Redesigning a nanobody against a bacterial HMA domain

The site studied here sets a mixed chemical problem. Greasy side chains on neighbouring strands of the target offer a surface for nonpolar packing, but acidic residues are scattered among them, a lysine stands at one edge, and a flexible polar terminus lies at another. A binder must therefore cover hydrophobic surface without burying charge that has no partner. The target is an HMA domain-containing protein from bacteria, and the binder is a nanobody, a single antibody domain that makes contact mainly through three loops, CDR1 to CDR3. Structures and effects alike were computed, not measured: each reported effect rests on how a structure prediction model scored the interface.

Target sequence: MEQSKIVLLEVGGMSCGGCSANVKRILDSRPGVEYSSVDLSGGRAEVGYRPAETGPEALAAALARAGYAASVPPGGGAV

Starting nanobody sequence: QVQLQESGGGLVQPGGSLRLSCAASGTSISNTPLGWYRQAPGKERELVASISHFDTPNYAESVEGRFTISRDNVKNTLYLQMNSLKPEDTAMYYCRDFRHNSWGQGTQVTVSS

Predicted structure:
Amino acid sequence: MEQSKIVLLEVGGMSCGGCSANVKRILDSRPGVEYSSVDLSGGRAEVGYRPAETGPEALAAALARAGYAASVPPGGGAV
Amino acid sequence: QVQLQESGGGLVQPGGSLRLSCAASGTSISNTPLGWYRQAPGKERELVASISHFDTPNYAESVEGRFTISRDNVKNTLYLQMNSLKPEDTAMYYCRDFRHNSWGQGTQVTVSS
Repeated sequence: MEQSKIVLLEVGGMSCGGCSANVKRILDSRPGVEYSSVDLSGGRAEVGYRPAETGPEALAAALARAGYAASVPPGGGAV
Repeated sequence: QVQLQESGGGLVQPGGSLRLSCAASGTSISNTPLGWYRQAPGKERELVASISHFDTPNYAESVEGRFTISRDNVKNTLYLQMNSLKPEDTAMYYCRDFRHNSWGQGTQVTVSS
């Protein structure tokens, strides 16, 4: 039985469709991520994840390691 | 409380089509992240399609180009249009509401010659 949470991350460094596809690939490959949806024009990514396996800080760190600045906005990024 | 009821499954020949429905009650599905999962015998449940709070669809590689997820806010219903069905699509299909962590009971899809 899976428990999921949803976070909306602010993501910098996405200038084209190839960049947003790469961000989605990075997020989807993380342990505990069920899905992601990347909004290129808004500079955001919606991520459904299992909190027992990952969290917003780990997801932001994974993007940062790939060169995409990422943060959880104030107010928690609720969807 | 959120309730989800799937329907539209059945037996179909390879190359055929089915449309699954997931009727929601107890909440509006407007702007709700939703998904379709499937589980074949002996396998783990897998996500095949999702639709985000901003209406962006996403698909598993194995179904991309063949399946289409959509929602009807008037009928409060999520759909999965499945075209060009293959035997490997045989599974129990489940609707999921990611906001409320709710699941439907499932509808069986069987693709066999």

Residues are numbered sequentially along each chain, not by an antibody scheme. In the starting model, the binder's Pro33 (CDR1), His53 and Phe54 (CDR2) and Phe98 (CDR3) covered the target's strands, while Asn58, Arg96 and Asn101 made polar contacts around them. Each mutant below was built on the running best, which at the outset was this starting design.

The first mutant combined S50Q, F54L and F98V. In the running best, Ser50 only grazed the target's Tyr35, Phe54 lay against Ser37, Asp39 and Glu46, and Phe98 packed on Ile6 and Tyr35. Computed binding went down, and the model could not place the mutant with confidence. The likely reason is the loss of two aromatic rings from the contact surface, although the three changes were not separated. The running best stood.

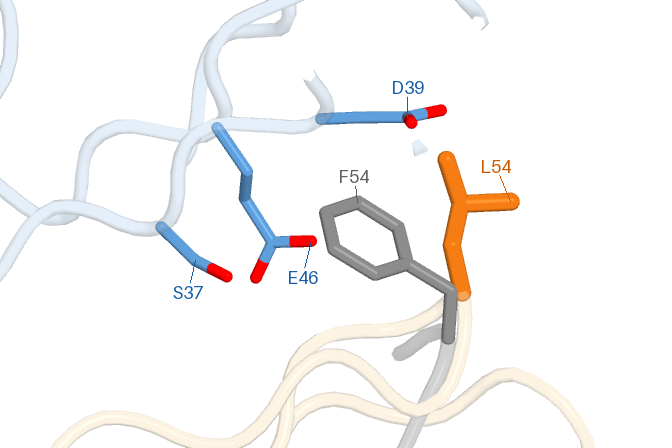
Close-up of F54L, with the old side chain in gray, the new one in orange and the target's Ser37, Asp39 and Glu46 in blue. Here and below, any dashes link polar atoms that lie close in one sampled model; the text counts only contacts that most of the models share.

The next mutant carried P33I, N58L and N101F. Pro33 had packed on Ile6, Glu46 and Val79, Asn58 had hydrogen-bonded to Lys24, and the side chain of Asn101 had hydrogen-bonded to the backbone of Ser4. Computed binding again went down, with no reliable placement of the mutant, and the running best was kept. Two polar side chains had given way to hydrocarbon ones that cannot hydrogen-bond, which probably contributed.

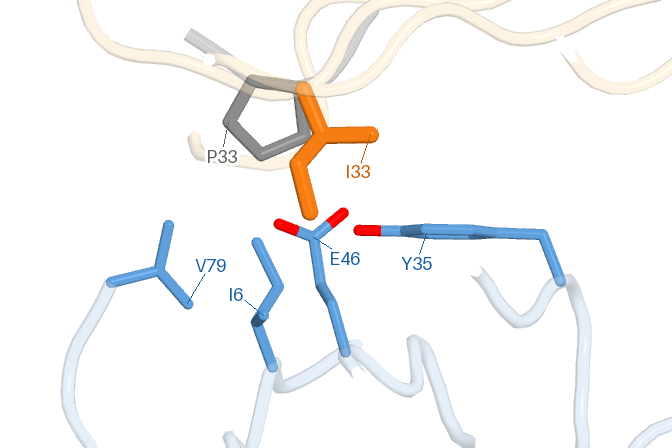
Close-up of P33I, the variant laid onto the earlier design's pose, with the target's Ile6, Tyr35, Glu46 and Val79.

S50D, S52G and F54I were then made together in CDR2. Ser50 and Ser52 had made only marginal contact, with Tyr35 and with Ser37 and Glu46 respectively, whereas Phe54 packed on Ser37, Asp39 and Glu46. The outcome was a fall in computed binding and an uncertain pose, so none of the changes was carried forward. Isoleucine is smaller than phenylalanine and has no ring, a plausible though untested cause within this set.

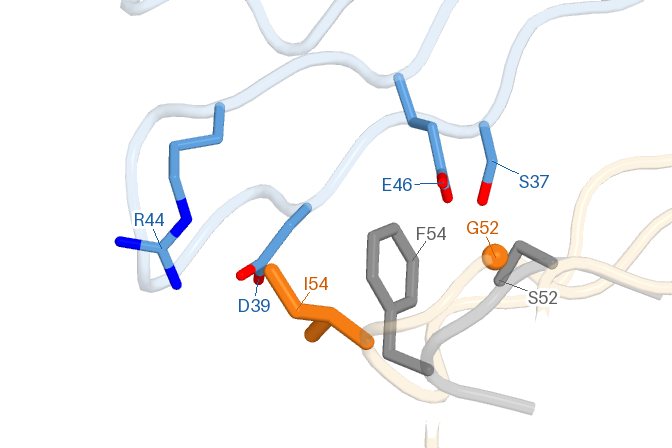
Close-up of F54I and S52G, with the target's Ser37, Asp39, Arg44 and Glu46.

N101F was made alone, at the CDR3 position whose asparagine hydrogen-bonded to the backbone of Ser4. Down went computed binding, and the model settled on no dependable arrangement. Here a single change bears the whole effect: the phenylalanine side chain cannot form the hydrogen bond that asparagine made, which is the simplest explanation. The running best did not change.

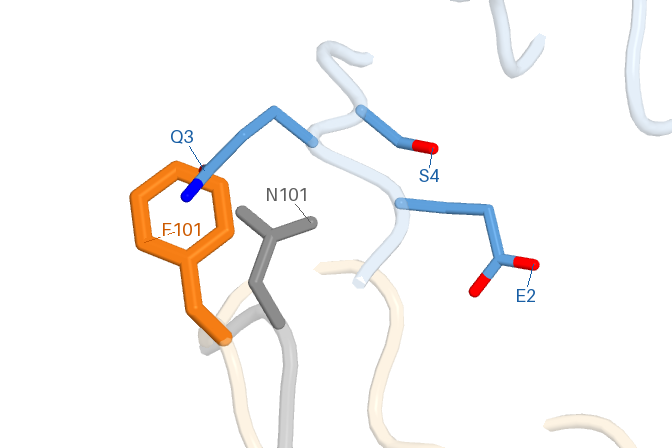
Close-up of N101F, with the target's Glu2, Gln3 and Ser4.

Another mutant joined S28I and I29L in CDR1 to H53F in CDR2. Neither Ser28 nor Ile29 had a steady contact with the target. His53 packed on Leu8, Glu46 and Val79 and hydrogen-bonded to Glu46 through both its backbone and its side chain. Computed binding went down, the pose was not trustworthy, and the running best remained in place. Phenylalanine cannot replace the side-chain hydrogen bond to Glu46, which may account for part of the loss.

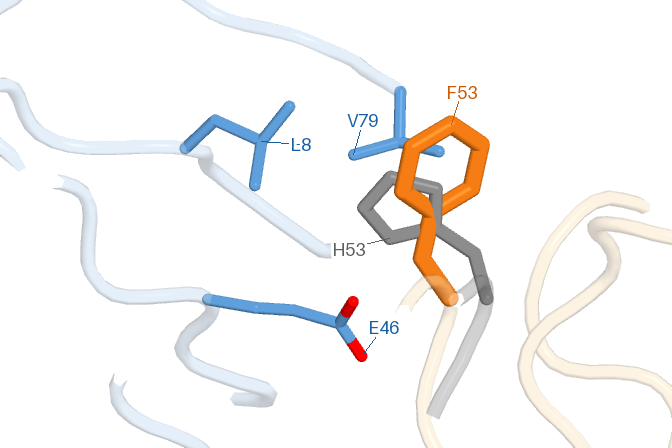
Close-up of H53F, with the target's Leu8, Glu46 and Val79.

N58Y and R96M followed as a pair. Asn58 contacted and hydrogen-bonded to Lys24, while Arg96 hydrogen-bonded to Ser4 and formed a salt bridge with Glu34. The pair lowered computed binding and left the mutant without a clear binding mode, so it was set aside. Methionine has no charge to offer Glu34, a possible reason, but the pair does not show which change mattered.

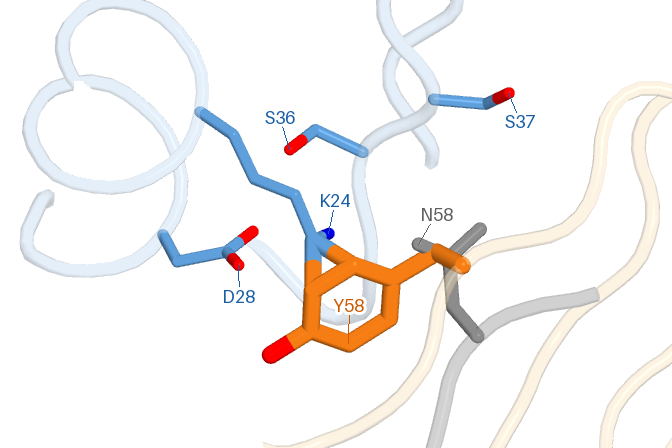
Close-up of N58Y, with the target's Lys24, Asp28, Ser36 and Ser37.

P33F, S50D and F54I were combined next. Pro33 still packed on Ile6, Glu46 and Val79, Ser50 just reached Tyr35, and Phe54 covered Ser37, Asp39 and Glu46. For this mutant too, computed binding went down and the predicted pose was unreliable; the running best survived. The much larger side chain at position 33 may have been hard to accommodate, though the other two changes could equally have done the harm.

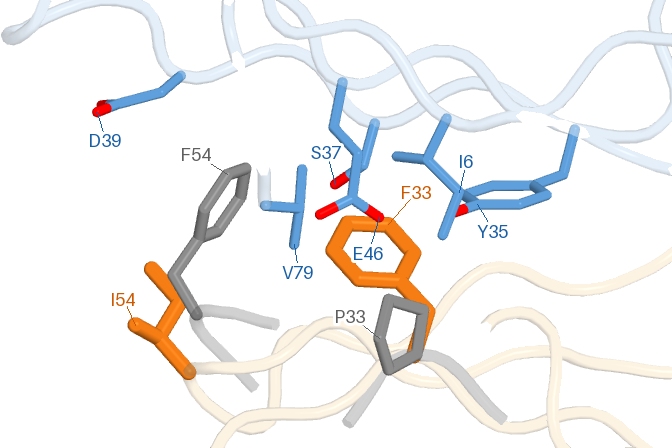
Close-up of P33F and F54I, the variant laid onto the earlier design's pose, with the target's Ile6, Tyr35, Ser37, Asp39, Glu46 and Val79.

N101S was another single change in CDR3, replacing the asparagine that hydrogen-bonded to the backbone of Ser4. Computed binding went up, and this mutant became the running best. Ser101 kept that hydrogen bond, added one to the side chain of Ser4 and packed on Gln3. Phe98 gained a backbone hydrogen bond to Ser4, although Phe54 lost its contacts with Ser37, Asp39 and Glu46. Serine probably suits this spot because it is small yet still polar.

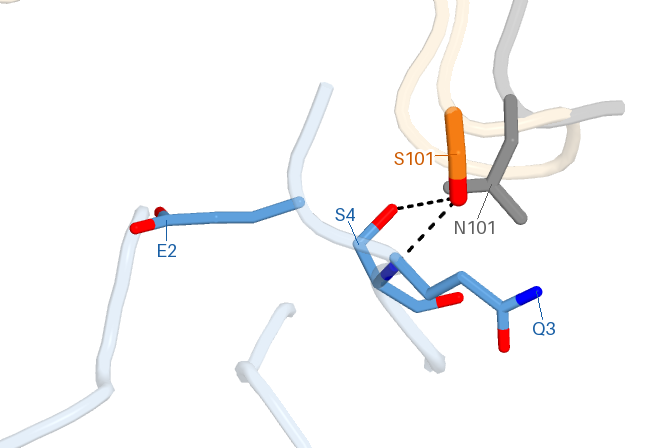
Close-up of N101S, with the target's Glu2, Gln3 and Ser4.

N58D was then tested by itself. Asn58 now packed on Lys24 without a hydrogen bond. Computed binding held about level, so the change was not kept. Asp58 formed a salt bridge with Lys24 but also came close to the target's Asp28, and Arg99 lost its hydrogen bond to the backbone of Val79. Attraction to the lysine may have been offset by repulsion from the aspartate.

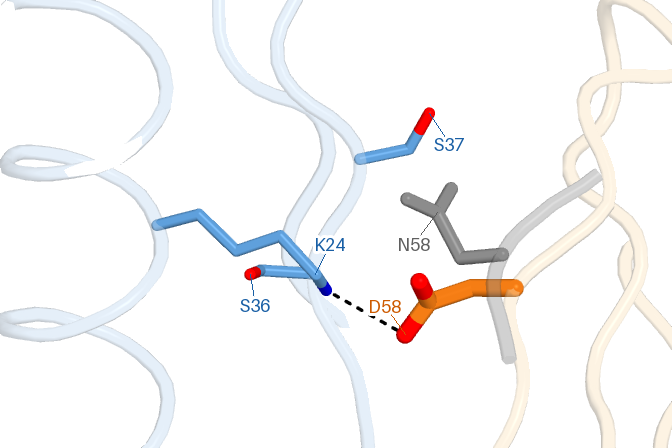
Close-up of N58D, with the target's Lys24, Ser36 and Ser37.

The following mutant brought together P33N, T56M and R96K. In the running best, Pro33 packed on Ile6 and Tyr35, Thr56 hardly met Ser37, and Arg96 held a salt bridge with Glu34. Computed binding went down a long way, with no convincing pose, and the running best was retained. Since lysine keeps arginine's positive charge, the polar asparagine set against Ile6 is a more likely source of trouble, but this was not isolated.

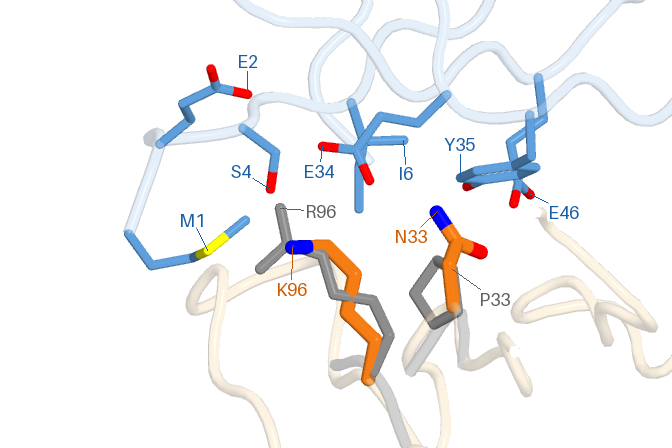
Close-up of P33N and R96K, the variant laid onto the earlier design's pose, with the target's Met1, Glu2, Ser4, Ile6, Glu34, Tyr35 and Glu46.

H53M, T56H and N58D were introduced together in CDR2. His53 packed on Glu46 and Val79 and hydrogen-bonded to Glu46, Thr56 lay at the margin near Ser37, and Asn58 rested on Lys24. Computed binding went up, and the triple mutant became the running best. Met53 packed on Leu8, Glu46 and Val79 while keeping the backbone hydrogen bond to Glu46, His56 was still marginal, and Asp58 paired with Lys24. N58D alone had made little difference on this same background, so the gain probably needed methionine's nonpolar chain, the histidine, or the combination.

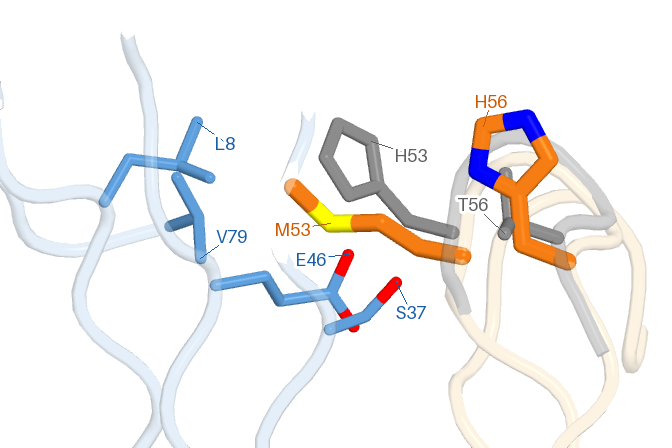
Close-up of H53M and T56H, with the target's Leu8, Ser37, Glu46 and Val79.

M53R, H56Q and R99Y made up the next set. Met53 had the contacts just described, His56 was close to Ser37 without real packing, and Arg99 in CDR3 packed on Ile6 and hydrogen-bonded to the backbone of Val79. Computed binding went down severely and the model lost a confident placement, so the set was dropped. Arginine might seem a match for Glu46, but its charge would also have to sit near Leu8 and Val79, a likely penalty.

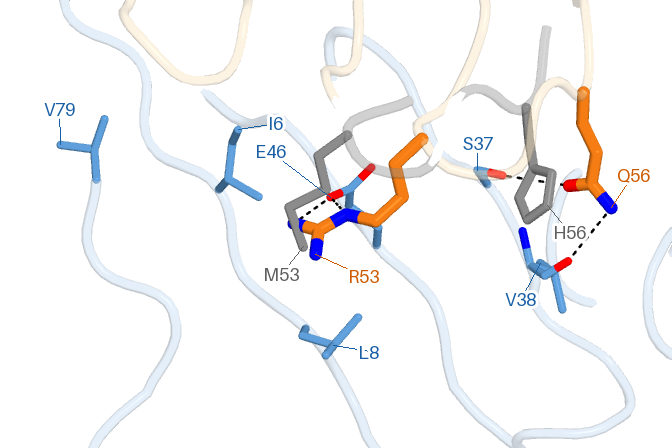
Close-up of M53R and H56Q, with the target's Ile6, Leu8, Ser37, Val38, Glu46 and Val79.

S50N and F98W were paired across CDR2 and CDR3. Ser50 scarcely reached Tyr35, and Phe98 packed on Glu34 and Tyr35 with a backbone hydrogen bond to Ser4. Computed binding went up, and the double mutant took over as the running best. Asn50 now packed on Tyr35, and Trp98 spread over Ser4, Lys5, Ile6, Tyr35 and Gly48, though the backbone hydrogen bond was gone. Larger side chains covering more of the target is the probable reason, with the credit undivided.

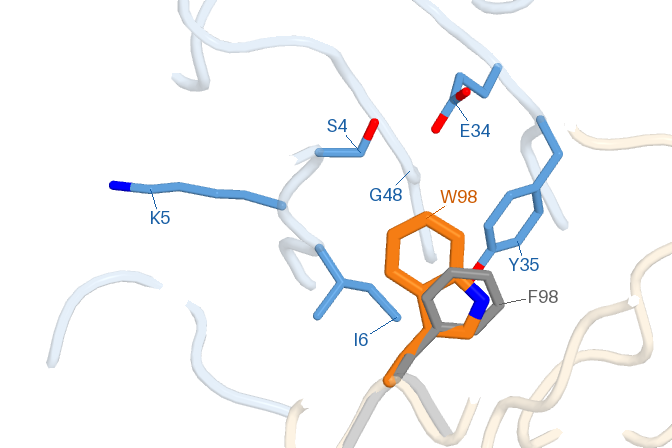
Close-up of F98W, the old binder laid onto the new pose, with the target's Ser4, Lys5, Ile6, Glu34, Tyr35 and Gly48.

P33G, R96L and W98F formed another triple mutant. Pro33 packed on Ile6, Glu46 and Val79, Arg96 now hydrogen-bonded only to the backbone of Ser4, and Trp98 had the broad contacts just listed. Computed binding went up, and all three changes were carried forward. Gly33 and Leu96 touched the target only lightly. Phe98 packed on Ile6, Glu34 and Tyr35 and regained its backbone hydrogen bond to Ser4, while Met53 reached Ile6 and Phe54 met Glu46. Less bulk at position 33 may have let neighbouring side chains settle closer, but no single change can be credited.

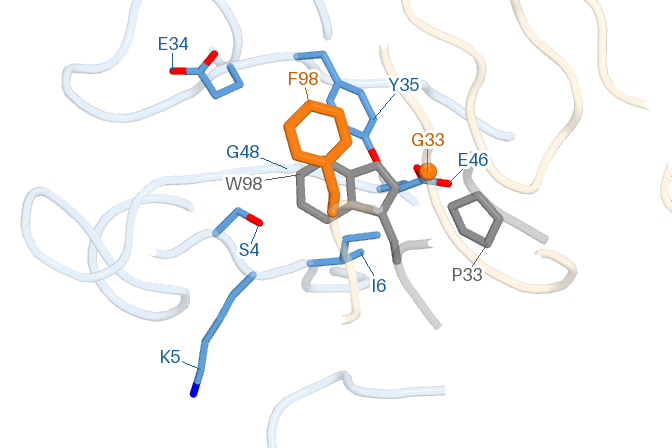
Close-up of W98F and P33G, with the target's Ser4, Lys5, Ile6, Glu34, Tyr35, Glu46 and Gly48.

N50Y, H56S and F98V were tried on this new background. Asn50 packed on Tyr35, His56 now hydrogen-bonded to Ser37 and to the backbone of Val38, and Phe98 kept the contacts just given. Computed binding went down drastically, and no pose could be trusted; the running best was unchanged. Valine is smaller than phenylalanine and lacks its ring, so lost cover over Ile6 and Tyr35 is a reasonable suspicion, not a proven cause.

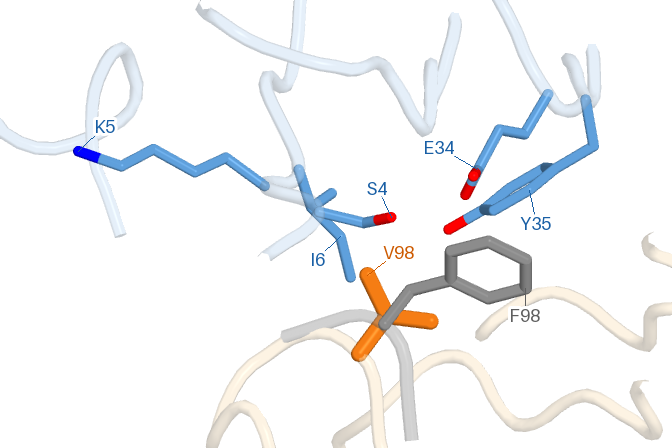
Close-up of F98V, with the target's Ser4, Lys5, Ile6, Glu34 and Tyr35.

The next mutant contained N50S, M53F and S101N. Asn50 packed on Tyr35, Met53 on Ile6, Leu8 and Glu46, and Ser101 both packed on Ser4 and hydrogen-bonded to its backbone. Computed binding went down by a large margin, and the mutant was rejected. Yet most contacts persisted: Ser50 still met Tyr35, Phe53 exchanged Ile6 for Val79, and Asn101 gained Gln3 and a second hydrogen bond to Ser4. Phe54 lost Val38, but the contacts do not explain so large a drop.

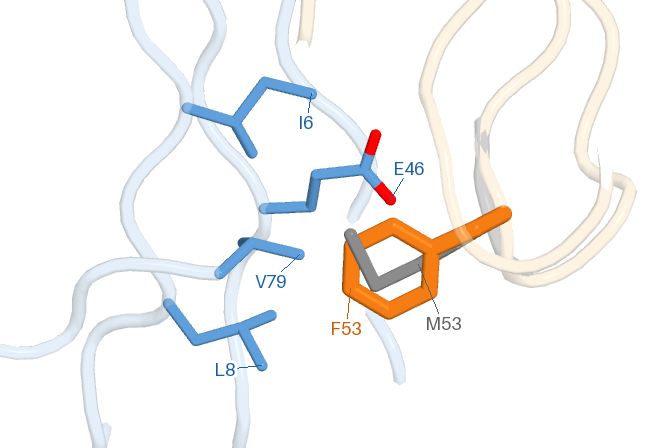
Close-up of M53F, with the target's Ile6, Leu8, Glu46 and Val79.

L96Q and S101N were then combined in CDR3. Leu96 merely brushed Ser4, which Ser101 contacted and hydrogen-bonded through its backbone. Computed binding went down heavily, leaving the running best as it was. On paper the mutant had gained: Gln96 hydrogen-bonded to Ser4, and Asn101 hydrogen-bonded to it twice and packed on Gln3. The contacts offer no explanation, and the extra hydrogen bonds evidently did not secure a better prediction.

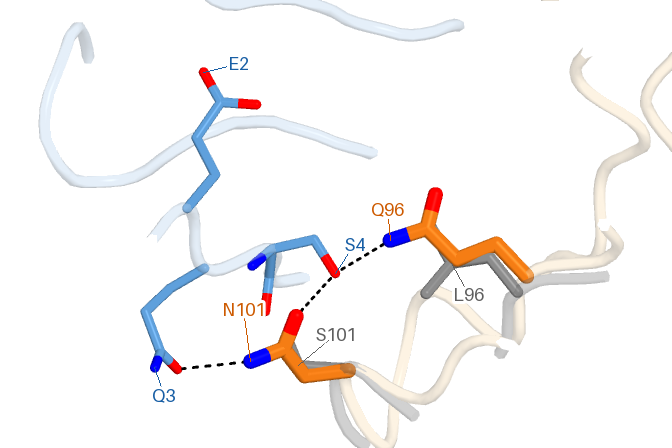
Close-up of S101N and L96Q, with the target's Glu2, Gln3 and Ser4.

G33P and L96K were made together. Gly33 lay lightly against Ile6, Tyr35 and Glu46, and Leu96 had its slight contact with Ser4. Computed binding went down, and the running best was retained. Pro33 packed on Ile6 and Tyr35, and Lys96 gained a hydrogen bond to Ser4 and a salt bridge with Glu34. However, Ser52 lost its hydrogen bond to Ser37, Met53 its contact with Ile6, and Phe54 its contact with Ser37. The bulkier proline may have disturbed these neighbours, though lysine could also be responsible.

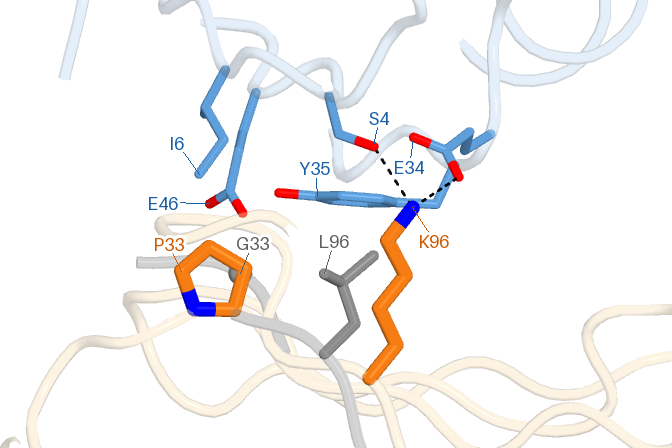
Close-up of G33P and L96K, with the target's Ser4, Ile6, Glu34, Tyr35 and Glu46.

The overall best was thus the mutant that introduced P33G, R96L and W98F. Relative to the starting design it carries P33G, S50N, H53M, T56H, N58D, R96L and N101S, with Phe98 restored. Its computed binding is far above that of the start, and its modelled interface is confident. Whether it binds in reality is unknown.

Sequence of the overall best design: QVQLQESGGGLVQPGGSLRLSCAASGTSISNTGLGWYRQAPGKERELVANISMFDHPDYAESVEGRFTISRDNVKNTLYLQMNSLKPEDTAMYYCLDFRHSSWGQGTQVTVSS

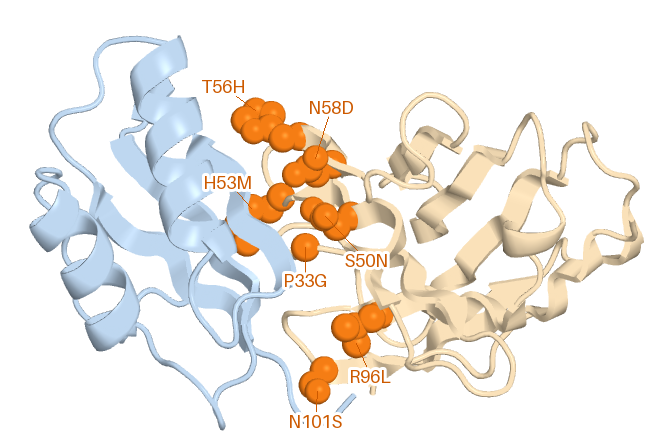
The whole final complex, with the target in pale blue, the binder in pale orange and the side chains that differ from the start as orange spheres.

Taken together, the predictions favor a binder that covers the target's strands with nonpolar side chains and meets its edges with small or well-paired polar ones. Position 98 appears to want an aromatic residue over Ile6 and Tyr35: phenylalanine and tryptophan both appeared in improved designs, while both sets containing valine fell. Phenylalanine at position 54 covers Leu8 and the surface from Ser37 to Glu46, and every set that replaced it with leucine or isoleucine did worse. At position 53, methionine is favored beside Ile6, Leu8 and Glu46; sets with phenylalanine or arginine there lost ground, though neither was tested alone.

The polar positions call for more restraint. Position 101 gives the clearest lesson, because serine improved on asparagine by itself and phenylalanine failed by itself: a small hydroxyl side chain is preferred beside Ser4. Aspartate at position 58 can pair with Lys24, but the nearby Asp28 seems to limit its value, and alone it was neutral. Asparagine at position 50 and histidine at position 56 belong to the best design, where they meet Tyr35 and the Ser37–Val38 stretch, but their separate worth is untested. The same holds for glycine at position 33 and leucine at position 96, which touch the target little. What the predictions advise against is bulk at position 33, loss of the aromatic rings at positions 54 and 98, and the assumption that an added hydrogen bond or salt bridge must improve the whole interface.